# Mutating a nanobody against nitrogen regulatory protein P-II

The target is nitrogen regulatory protein P-II from a Candidatus Manganitrophaceae bacterium. P-II proteins are small signalling proteins that help regulate nitrogen metabolism.

Target sequence: MMKCLTLIVAASAKRDLADRLRTIEVVEGFTILSCEGHRSETQHDAFLSVRDRVVGYVPRVRVDVILEDEEVKVVIKALKKSFFTDDEDRTRIGIWFVSDIQAFGEI

The binder is a nanobody of 125 residues, with three variable loops called CDR1, CDR2 and CDR3.

Starting nanobody sequence: QVQLVETGGGLVQAGGSLRLSCAASGREFRYYARAWFRQAPGTEREFVALITYRGRTYYADSVKGRFVISRDNDKNMAYLQMNSLKSEDTAIYYCGASLVILLPDGSPEVLEYYWGQGTQVTVSS

Co-folded model of the target and the binder:
Amino acid sequence: MMKCLTLIVAASAKRDLADRLRTIEVVEGFTILSCEGHRSETQHDAFLSVRDRVVGYVPRVRVDVILEDEEVKVVIKALKKSFFTDDEDRTRIGIWFVSDIQAFGEI
Amino acid sequence: QVQLVETGGGLVQAGGSLRLSCAASGREFRYYARAWFRQAPGTEREFVALITYRGRTYYADSVKGRFVISRDNDKNMAYLQMNSLKSEDTAIYYCGASLVILLPDGSPEVLEYYWGQGTQVTVSS
């Protein structure tokens, strides 16, 4: 049973996340897409960086990792222990979620 | 609950061989590195061998060339073939399952580990 693990993180974390994924043996590969983060118009958004206020969005990357169902828990745990929690000054960097894959094949 | 169960310990003469086996419960642990540690009375537990999910192996200097670690991922089993045993190899042998990442220099960084109850190996002269 195949799953897609998706991580959406700040674009500034792209290299570190990619490097970390390469250290996890069950990860055979991943795909990175550049994207934009958009928030509702609130006072909290007014305290974003000067760049983010000027352009009206937050640069993000979306990373998709295709995994067997049993591998998903292993990868998430490795990221939690080696990437999400090893940043003494880093705040929360994004979200992740898991999607079912109805069908999977190679071209 | 994770459970790791060692078998194959016993009494053997110096120069002899033993094969230890380790069964792990819990399907996620088939993706963990598997390891063996040992502890003799009055000493600290020492590293013996580790094998990663994809089969990369690491050995303590004291056992290189004599011990061979292997695994069967489908059966969630790990093995330690111990050859040319010496009296210094007498110890309780613990199997382990370790969540590791592989650093660029090829060394493993252990993020999490679990241990079994141990099996006694006694090497008589």
């Amino acid at each position: 049973m195949m799953k897609c693990l998706t991580l959406i993180v700040a674009a500034s974390a792209k290299r570190d996340l990619a490097d970390r994924l390469r250290t996890i043996e069950v990860v055979e590969g991943f795909t990175i897409l550049s994207c934009e983060g958009h928030r509702s118009e609130t006072q909290h958004d007014a305290f974003l960086s000067v760049r983010d206020r000027v352009v009206g969005y937050v640069p993000r990357v979306r990373v998709d990792v295709i995994l067997e169902d049993e591998e998903v828990k292993v990868v998430i745990k490795a990221l939690k222990k080696s990437f999400f929690t090893d940043d003494e000054d880093r705040t929360r960097i994004g979200i992740w979620f898991v999607s079912d894959i109805q069908a999977f094949g190679e071209i | 609950q994770v459970q790791l169960v060692e078998t194959g310990g016993g009494l053997v003469q110096a120069g002899g061989s033993l094969r230890l086996s380790c069964a792990a419960s819990g399907r996620e642990f088939r993706y963990y590195a598997r390891a063996w540690f040992r502890q003799a009375p009055g000493t600290e537990r020492e590293f013996v061998a580790l094998i990663t999910y994809r089969g990369r192996t690491y050995y303590a200097d004291s056992v290189k060339g004599r011990f061979v670690i292997s695994r069967d991922n489908d059966k969630n089993m790990a093995y330690l073939q111990m050859n040319s045993l010496k009296s210094e190899d007498t110890a309780i042998y613990y199997c382990g399952a370790s969540l590791v990442i592989l650093l660029p220099d090829g060394s493993p960084e252990v993020l999490e580990y679990y241990w079994g109850q141990g099996t006694q190996v006694t090497v008589s002269s």

Residues are numbered sequentially along each chain, without an antibody numbering scheme. The site spans two stretches of the target. One runs from helical R20, R22 and T23 into a loop carrying I24, E25, V26 and E28. The other is helical and presents E70, E71, V74, K77, A78, K81 and S82. The surface therefore mixes acidic, basic and small nonpolar side chains.

In the starting design, CDR1 lies around target E70 and V74, CDR2 meets target E25, and CDR3 reaches from target R20 and T23 across to K77 and K81.

Every structure and every effect on binding described here is computed, and none is measured. Each design is made from, and compared with, the reference: the best design up to that point, initially the starting nanobody.

## Design 1: L102I

With L102I in CDR3, predicted affinity increases. The leucine makes a backbone-to-backbone hydrogen bond with target T23 and rests against target E25, and the isoleucine does the same, so the contacts do not explain the gain. One possibility is that isoleucine, which branches next to the backbone, helps hold the loop in a shape suited to that hydrogen bond. This design becomes the reference.

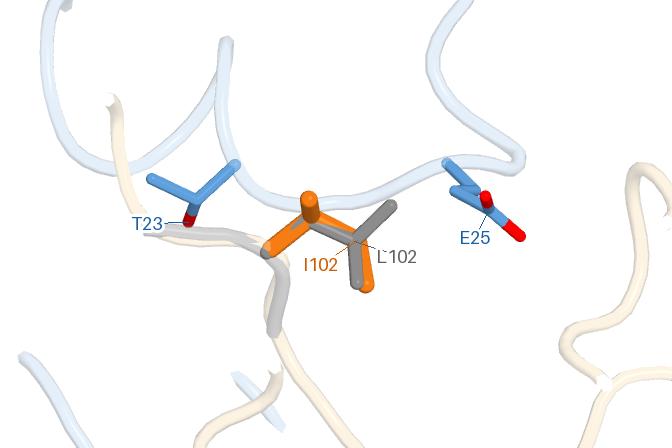
L102I beside target T23 and E25, with the old side chain in gray, the new one in orange and target residues in blue. Each close-up shows one of several predicted models, with close polar atoms joined by dashes; the text goes by what most predictions agree on, which may be fewer bonds.

## Design 2: R30Y

R30Y, in CDR1, leaves predicted affinity about the same. The arginine forms a salt bridge with target E70, whereas the tyrosine finds no lasting partner. Binder Y31 also loses its hydrogen bond to E70, and binder Y53 and I102 lose their packing against target V26 and E25, respectively.

These losses cost surprisingly little. Binder R27 also pairs with E70, which may make the charge at position 30 dispensable. The reference is unchanged.

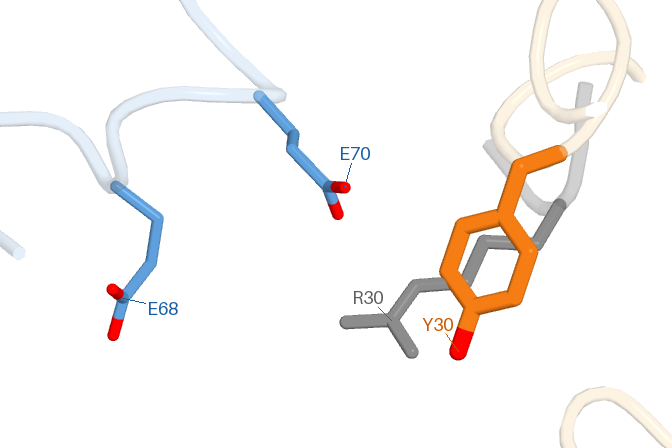
R30Y with target E68 and E70.

## Design 3: I102Y

Predicted affinity decreases sharply with I102Y. The isoleucine lies against target E25 while its backbone bonds to target T23, but the tyrosine variant cannot be placed reliably on the target, so there are no new contacts to read. A backbone hydrogen bond needs the two chains to approach closely, and a large aromatic ring may interfere with that. The reference keeps I102.

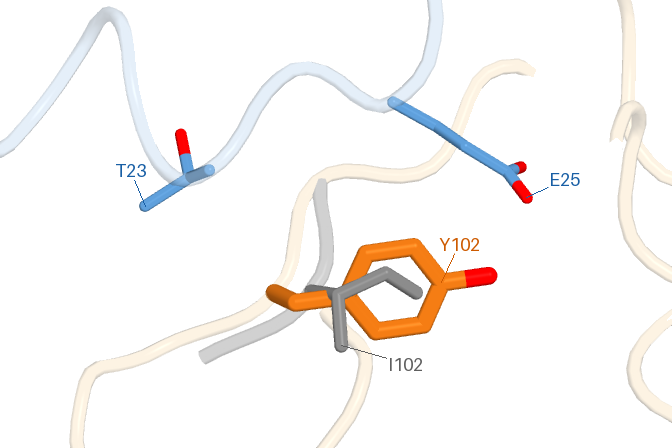
I102Y with target T23 and E25.

## Design 4: Y31F, T52R and L99D

This design combines Y31F in CDR1, T52R in CDR2 and L99D in CDR3, and its predicted affinity decreases steeply. No dependable bound structure emerges.

In the reference, binder Y31 lies against target V26, E70, E71 and V74 and hydrogen-bonds to E70. Phenylalanine keeps the ring but lacks the hydroxyl. Binder T52 touches and hydrogen-bonds to target E25, where arginine offers a complementary charge but needs far more room. Binder L99 sits against target K77 and A78, and aspartate replaces that nonpolar surface with a charge that is costly to bury. Any of these could contribute, and none is carried forward.

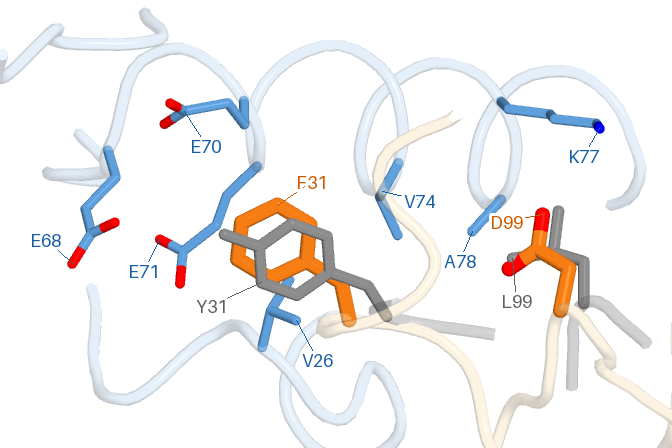
Y31F and L99D with target V26, E68, E70, E71, V74, K77 and A78.

## Design 5: R27K, L99F and I101V

When R27K in CDR1 joins L99F and I101V in CDR3, predicted affinity decreases. Binder R27 forms a salt bridge with target E70, which lysine fails to maintain despite its matching charge. F99 retains the leucine's contacts with target K77 and A78 and adds V74. V101 still meets target T23 but no longer reaches R20.

Elsewhere, binder E109 gains a salt bridge with target R20. However, binder Y53 loses its backbone hydrogen bond to target E25, and binder I102 and L111 lose contact with target E25 and A78, respectively. The new contacts apparently do not offset the losses, though the cost cannot be divided among the mutations. The reference stays.

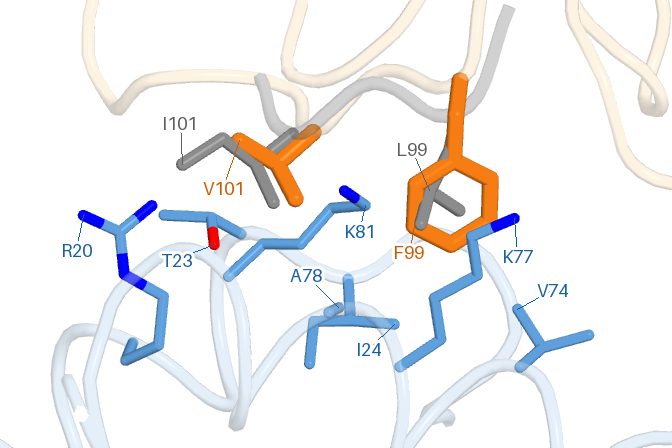
L99F and I101V with target R20, T23, I24, V74, K77, A78 and K81.

## Design 6: L99Q, L111Y and E112V

The CDR3 mutations L99Q, L111Y and E112V together bring a large decrease in predicted affinity. The variant has no trustworthy placement on the target.

All three original residues face the same helical stretch. Binder L99 covers target K77 and A78, L111 covers target A78, K81 and S82, and E112 forms salt bridges with both lysines. Glutamine makes the first position polar, tyrosine enlarges the second, and valine removes the charge from the third. The combination plausibly spoils both fit and charge pairing, but no single cause is isolated. It is discarded.

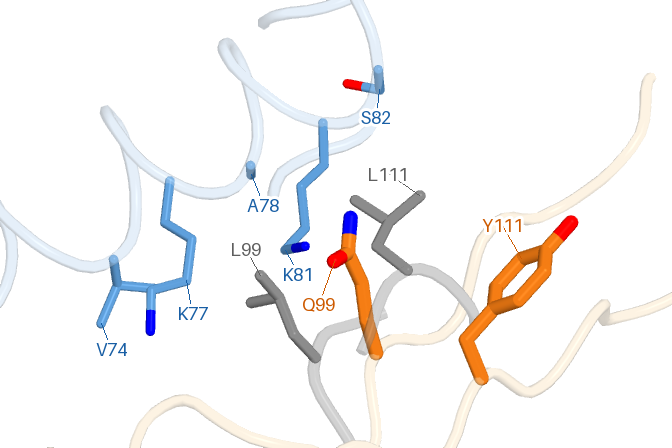
L99Q and L111Y, laid onto the reference pose, with target V74, K77, A78, K81 and S82.

## Design 7: Y31K

On its own, Y31K decreases predicted affinity greatly, and the model no longer settles on a binding pose. The tyrosine spreads across target V26, E70, E71 and V74 and hydrogen-bonds to E70. Lysine might seem a natural partner for the glutamates, but its thin, flexible chain is a poor substitute for a flat ring against the valines. Shape and nonpolar surface probably matter more here than added charge. Y31 remains in the reference.

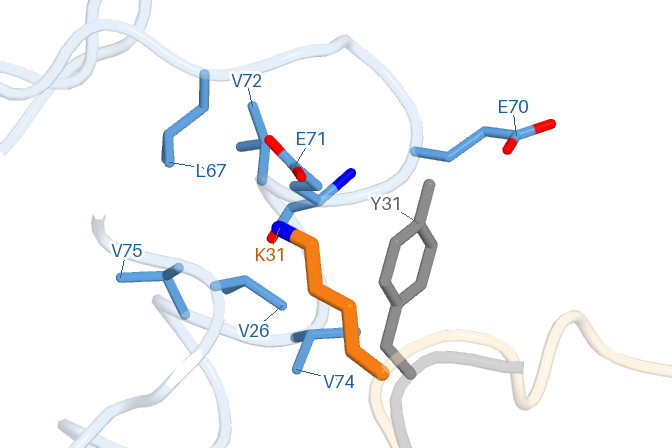
Y31K, laid onto the reference pose, with target V26, L67, E70, E71, V72, V74 and V75.

## Design 8: R56L

Predicted affinity is essentially unchanged by R56L in CDR2. Both arginine and leucine only graze target E25, although binder Y53 gains packing against that residue in the variant. Position 56 appears to be peripheral: being near a glutamate does not by itself make an arginine useful. The mutation is not kept.

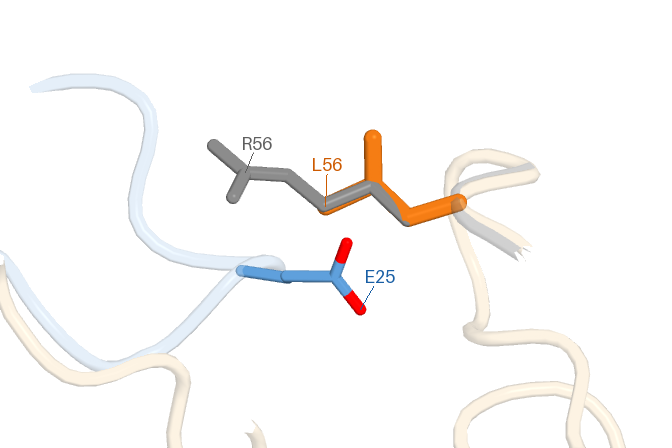
R56L with target E25.

## Design 9: R54K, L111F and E112S

Combining R54K in CDR2 with L111F and E112S in CDR3 decreases predicted affinity by a wide margin. The bound structure is too uncertain to interpret.

Binder R54 lies against target E25, shares hydrogen bonds with it that involve the backbone of each residue, and forms a salt bridge with target E28. Lysine preserves the positive charge. Phenylalanine puts a rigid ring where L111 fits against target A78, K81 and S82, and serine cannot reproduce the salt bridges from E112 to target K77 and K81. As in design 6, an aromatic residue at 111 accompanies loss of the acid at 112. That pairing is a reasonable suspect, without being proven responsible. The reference holds.

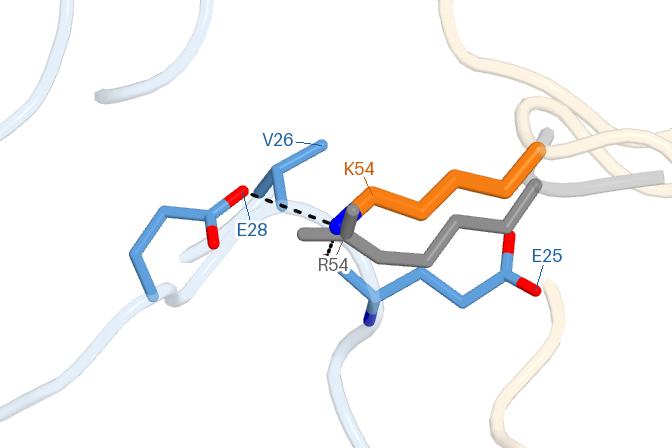
R54K with target E25, V26 and E28.

## Design 10: R27L

A large decrease in predicted affinity follows from R27L. The arginine forms a salt bridge with target E70, which leucine cannot do, and the variant yields no credible pose. Compare design 2, where removing the other arginine paired with E70 makes little difference. R27 seems the more important of the two, consistent with design 5, where its salt bridge also disappears. It stays in the reference.

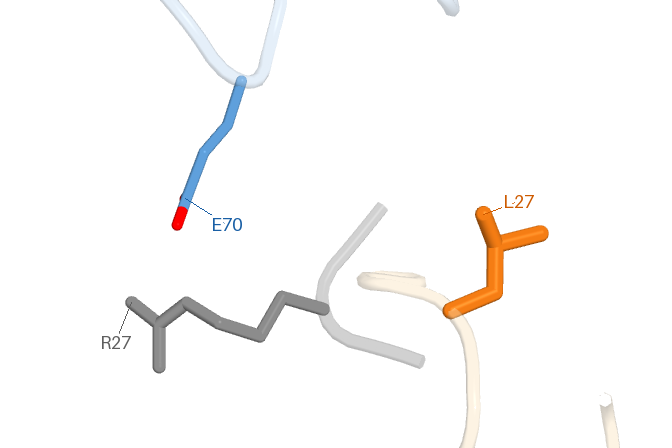
R27L, laid onto the reference pose, with target E70.

## Design 11: I101L

I101L, in CDR3, increases predicted affinity. Both side chains nestle against target R20 and T23, so the identity of the partners does not account for the result. Leucine branches one carbon farther from the backbone and may fit better against the nonpolar portions of those residues. This design, carrying I101L and L102I, becomes the reference.

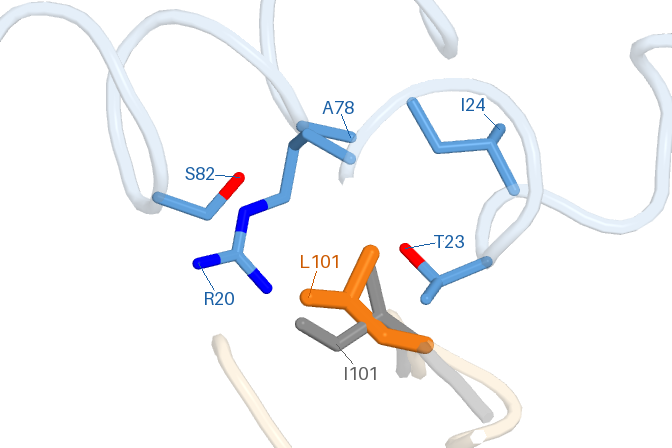
I101L with target R20, T23, I24, A78 and S82.

## Design 12: R54K, S98A and L103Y

Predicted affinity increases when R54K in CDR2 is combined with S98A and L103Y in CDR3. K54 preserves the arginine's packing and hydrogen bonds with target E25, along with its salt bridge to target E28. Neither serine nor alanine at 98 makes a persistent target contact. At 103, leucine only brushes target T23, whereas tyrosine settles against it.

The added packing is a possible explanation, but an effect of K54, or of A98 on loop shape, cannot be excluded. Lysine is evidently acceptable at 54 in this setting, which strengthens the suspicion about positions 111 and 112 in design 9. All three mutations enter the reference.

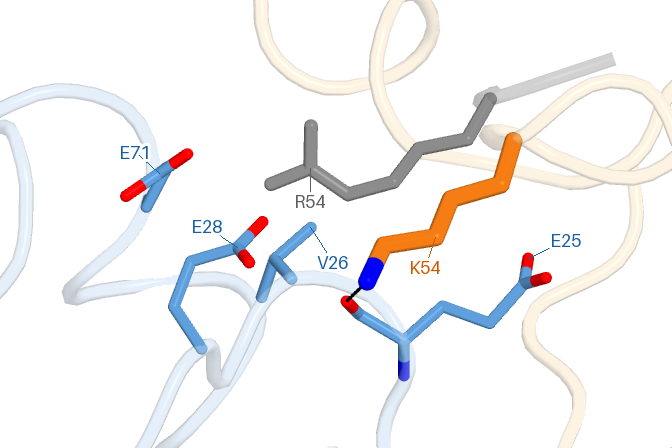
R54K with target E25, V26, E28 and E71.

## Design 13: L101V

With L101V, predicted affinity decreases. Leucine touches target R20 and T23, while the shorter valine touches only T23. The same contact is lost in design 5, but here the mutation is isolated. Together with design 11, this suggests that position 101 benefits from enough reach to meet R20. The reference retains L101.

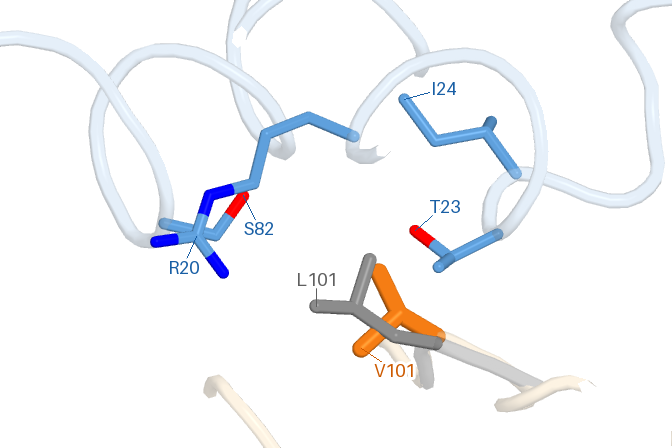
L101V with target R20, T23, I24 and S82.

## Design 14: T52S

T52S makes no appreciable difference to predicted affinity. Threonine and serine both hydrogen-bond to target E25. The hydroxyl they share appears to be the useful feature, with threonine's extra methyl group adding little. The reference keeps T52.

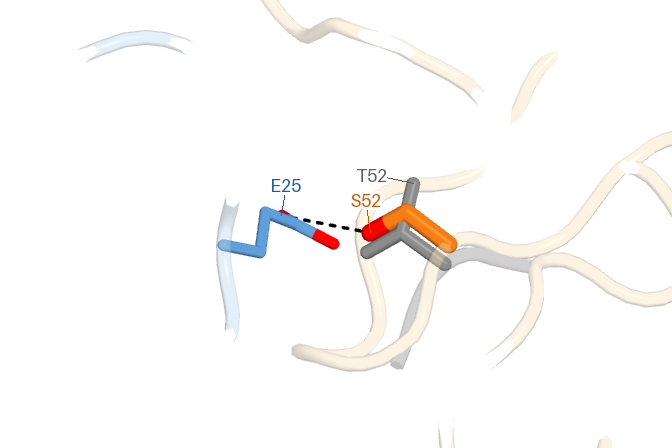
T52S with target E25.

## Design 15: I102K

For I102K, the decrease in predicted affinity is large. Isoleucine supplies packing against target E25 and a backbone hydrogen bond to target T23, while the lysine variant has no well-defined pose. The prospect of a salt bridge to E25 does not rescue it. Given the results for leucine, isoleucine and tyrosine, this position seems to suit a compact, branched, nonpolar side chain. I102 is retained.

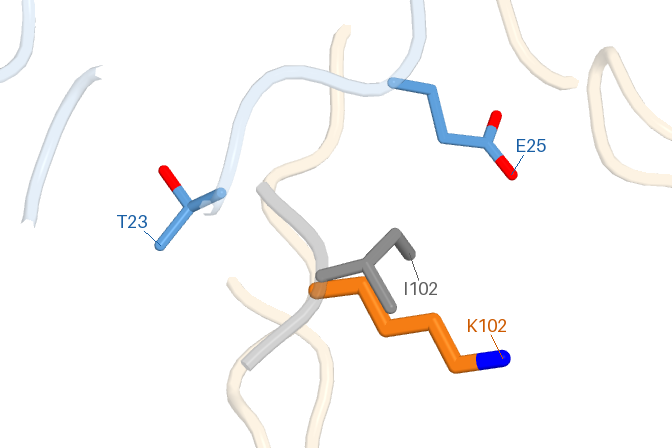
I102K with target T23 and E25.

## Design 16: Y114F

After Y114F in CDR3, predicted affinity holds roughly level. The tyrosine makes only glancing contact with target K77, and the phenylalanine has no consistent contact with the target. The hydroxyl probably contributes little at this edge of the interface. The reference does not change.

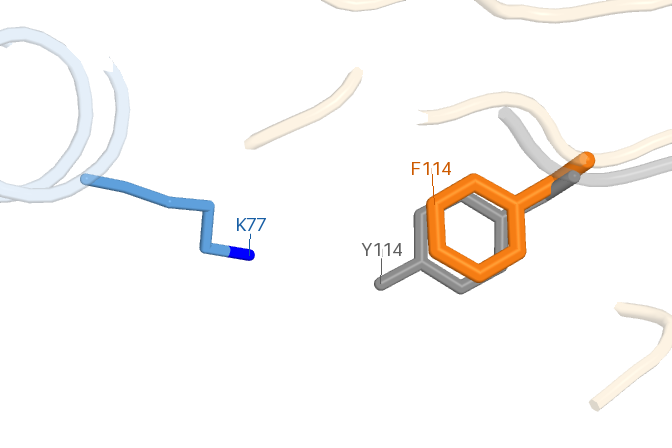
Y114F with target K77.

## Design 17: L99W

L99W decreases predicted affinity markedly. Leucine fits against target K77 and A78, but with tryptophan no convincing complex is obtained. Its double ring may be too large for the space against the helix. Phenylalanine still permits a pose in design 5, although that combination also falls below its reference. The mutation is dropped.

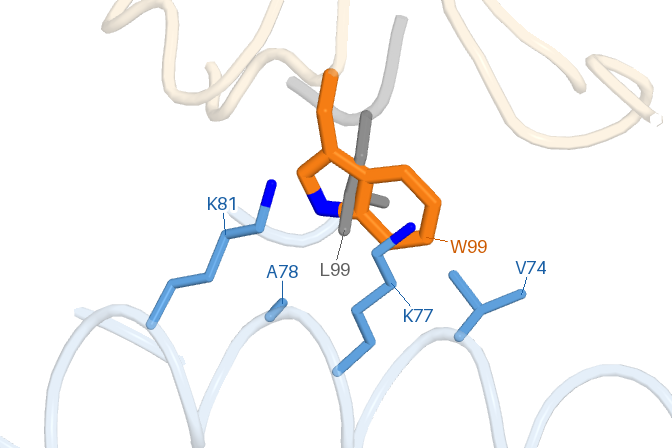
L99W with target V74, K77, A78 and K81.

## The final design

The best design overall is design 12, which carries R54K, S98A, I101L, L102I and L103Y. Its predicted affinity is much higher than that of the starting nanobody, and its interface is modelled with confidence.

Final nanobody sequence: QVQLVETGGGLVQAGGSLRLSCAASGREFRYYARAWFRQAPGTEREFVALITYKGRTYYADSVKGRFVISRDNDKNMAYLQMNSLKSEDTAIYYCGAALVLIYPDGSPEVLEYYWGQGTQVTVSS

Beyond the mutated positions, the final model shows contacts absent at the start: binder E28 forms a salt bridge with target K77, binder Y32 lies against target V74, and binder Y53 against target E25.

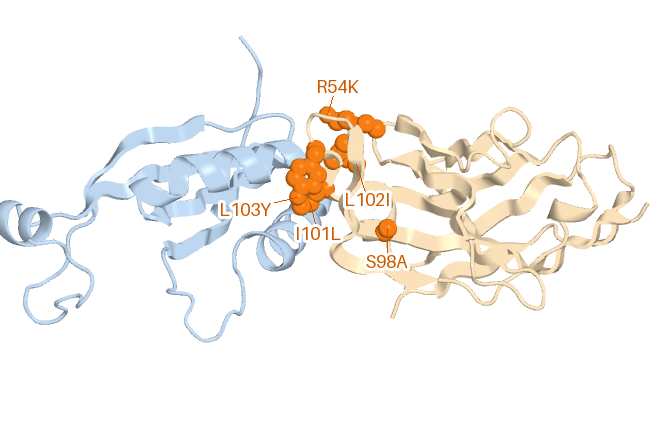
The whole final complex, with the target in pale blue, the binder in pale orange and side chains that differ from the start as orange spheres.

## What this target wants from a binder

Around target R20, T23 and E25, the predictions favor closely fitted nonpolar side chains in CDR3: leucine at binder 101 and isoleucine at 102, with the backbone hydrogen bond to T23 intact. Tyrosine at 103 adds packing, though its benefit is not isolated.

At the acidic loop, they favor keeping a small hydroxyl residue at binder 52, the backbone hydrogen bond from Y53 to target E25, and lysine or arginine at 54 to pair with target E28.

Along the helical stretch, they favor binder R27 opposite target E70 and Y31 over target V26 and V74. Leucines at 99 and 111 cover target A78, and binder E112 pairs with target K77 and K81. The evidence for 111 and 112 comes only from combined mutations.

Binder positions 30, 56 and 114 tolerate the substitutions tried. The predictions argue against shortening 101, placing tryptophan at 99 or tyrosine at 102, removing the charge at 27, and trading the packing of Y31 or I102 for a lysine simply because a glutamate is nearby.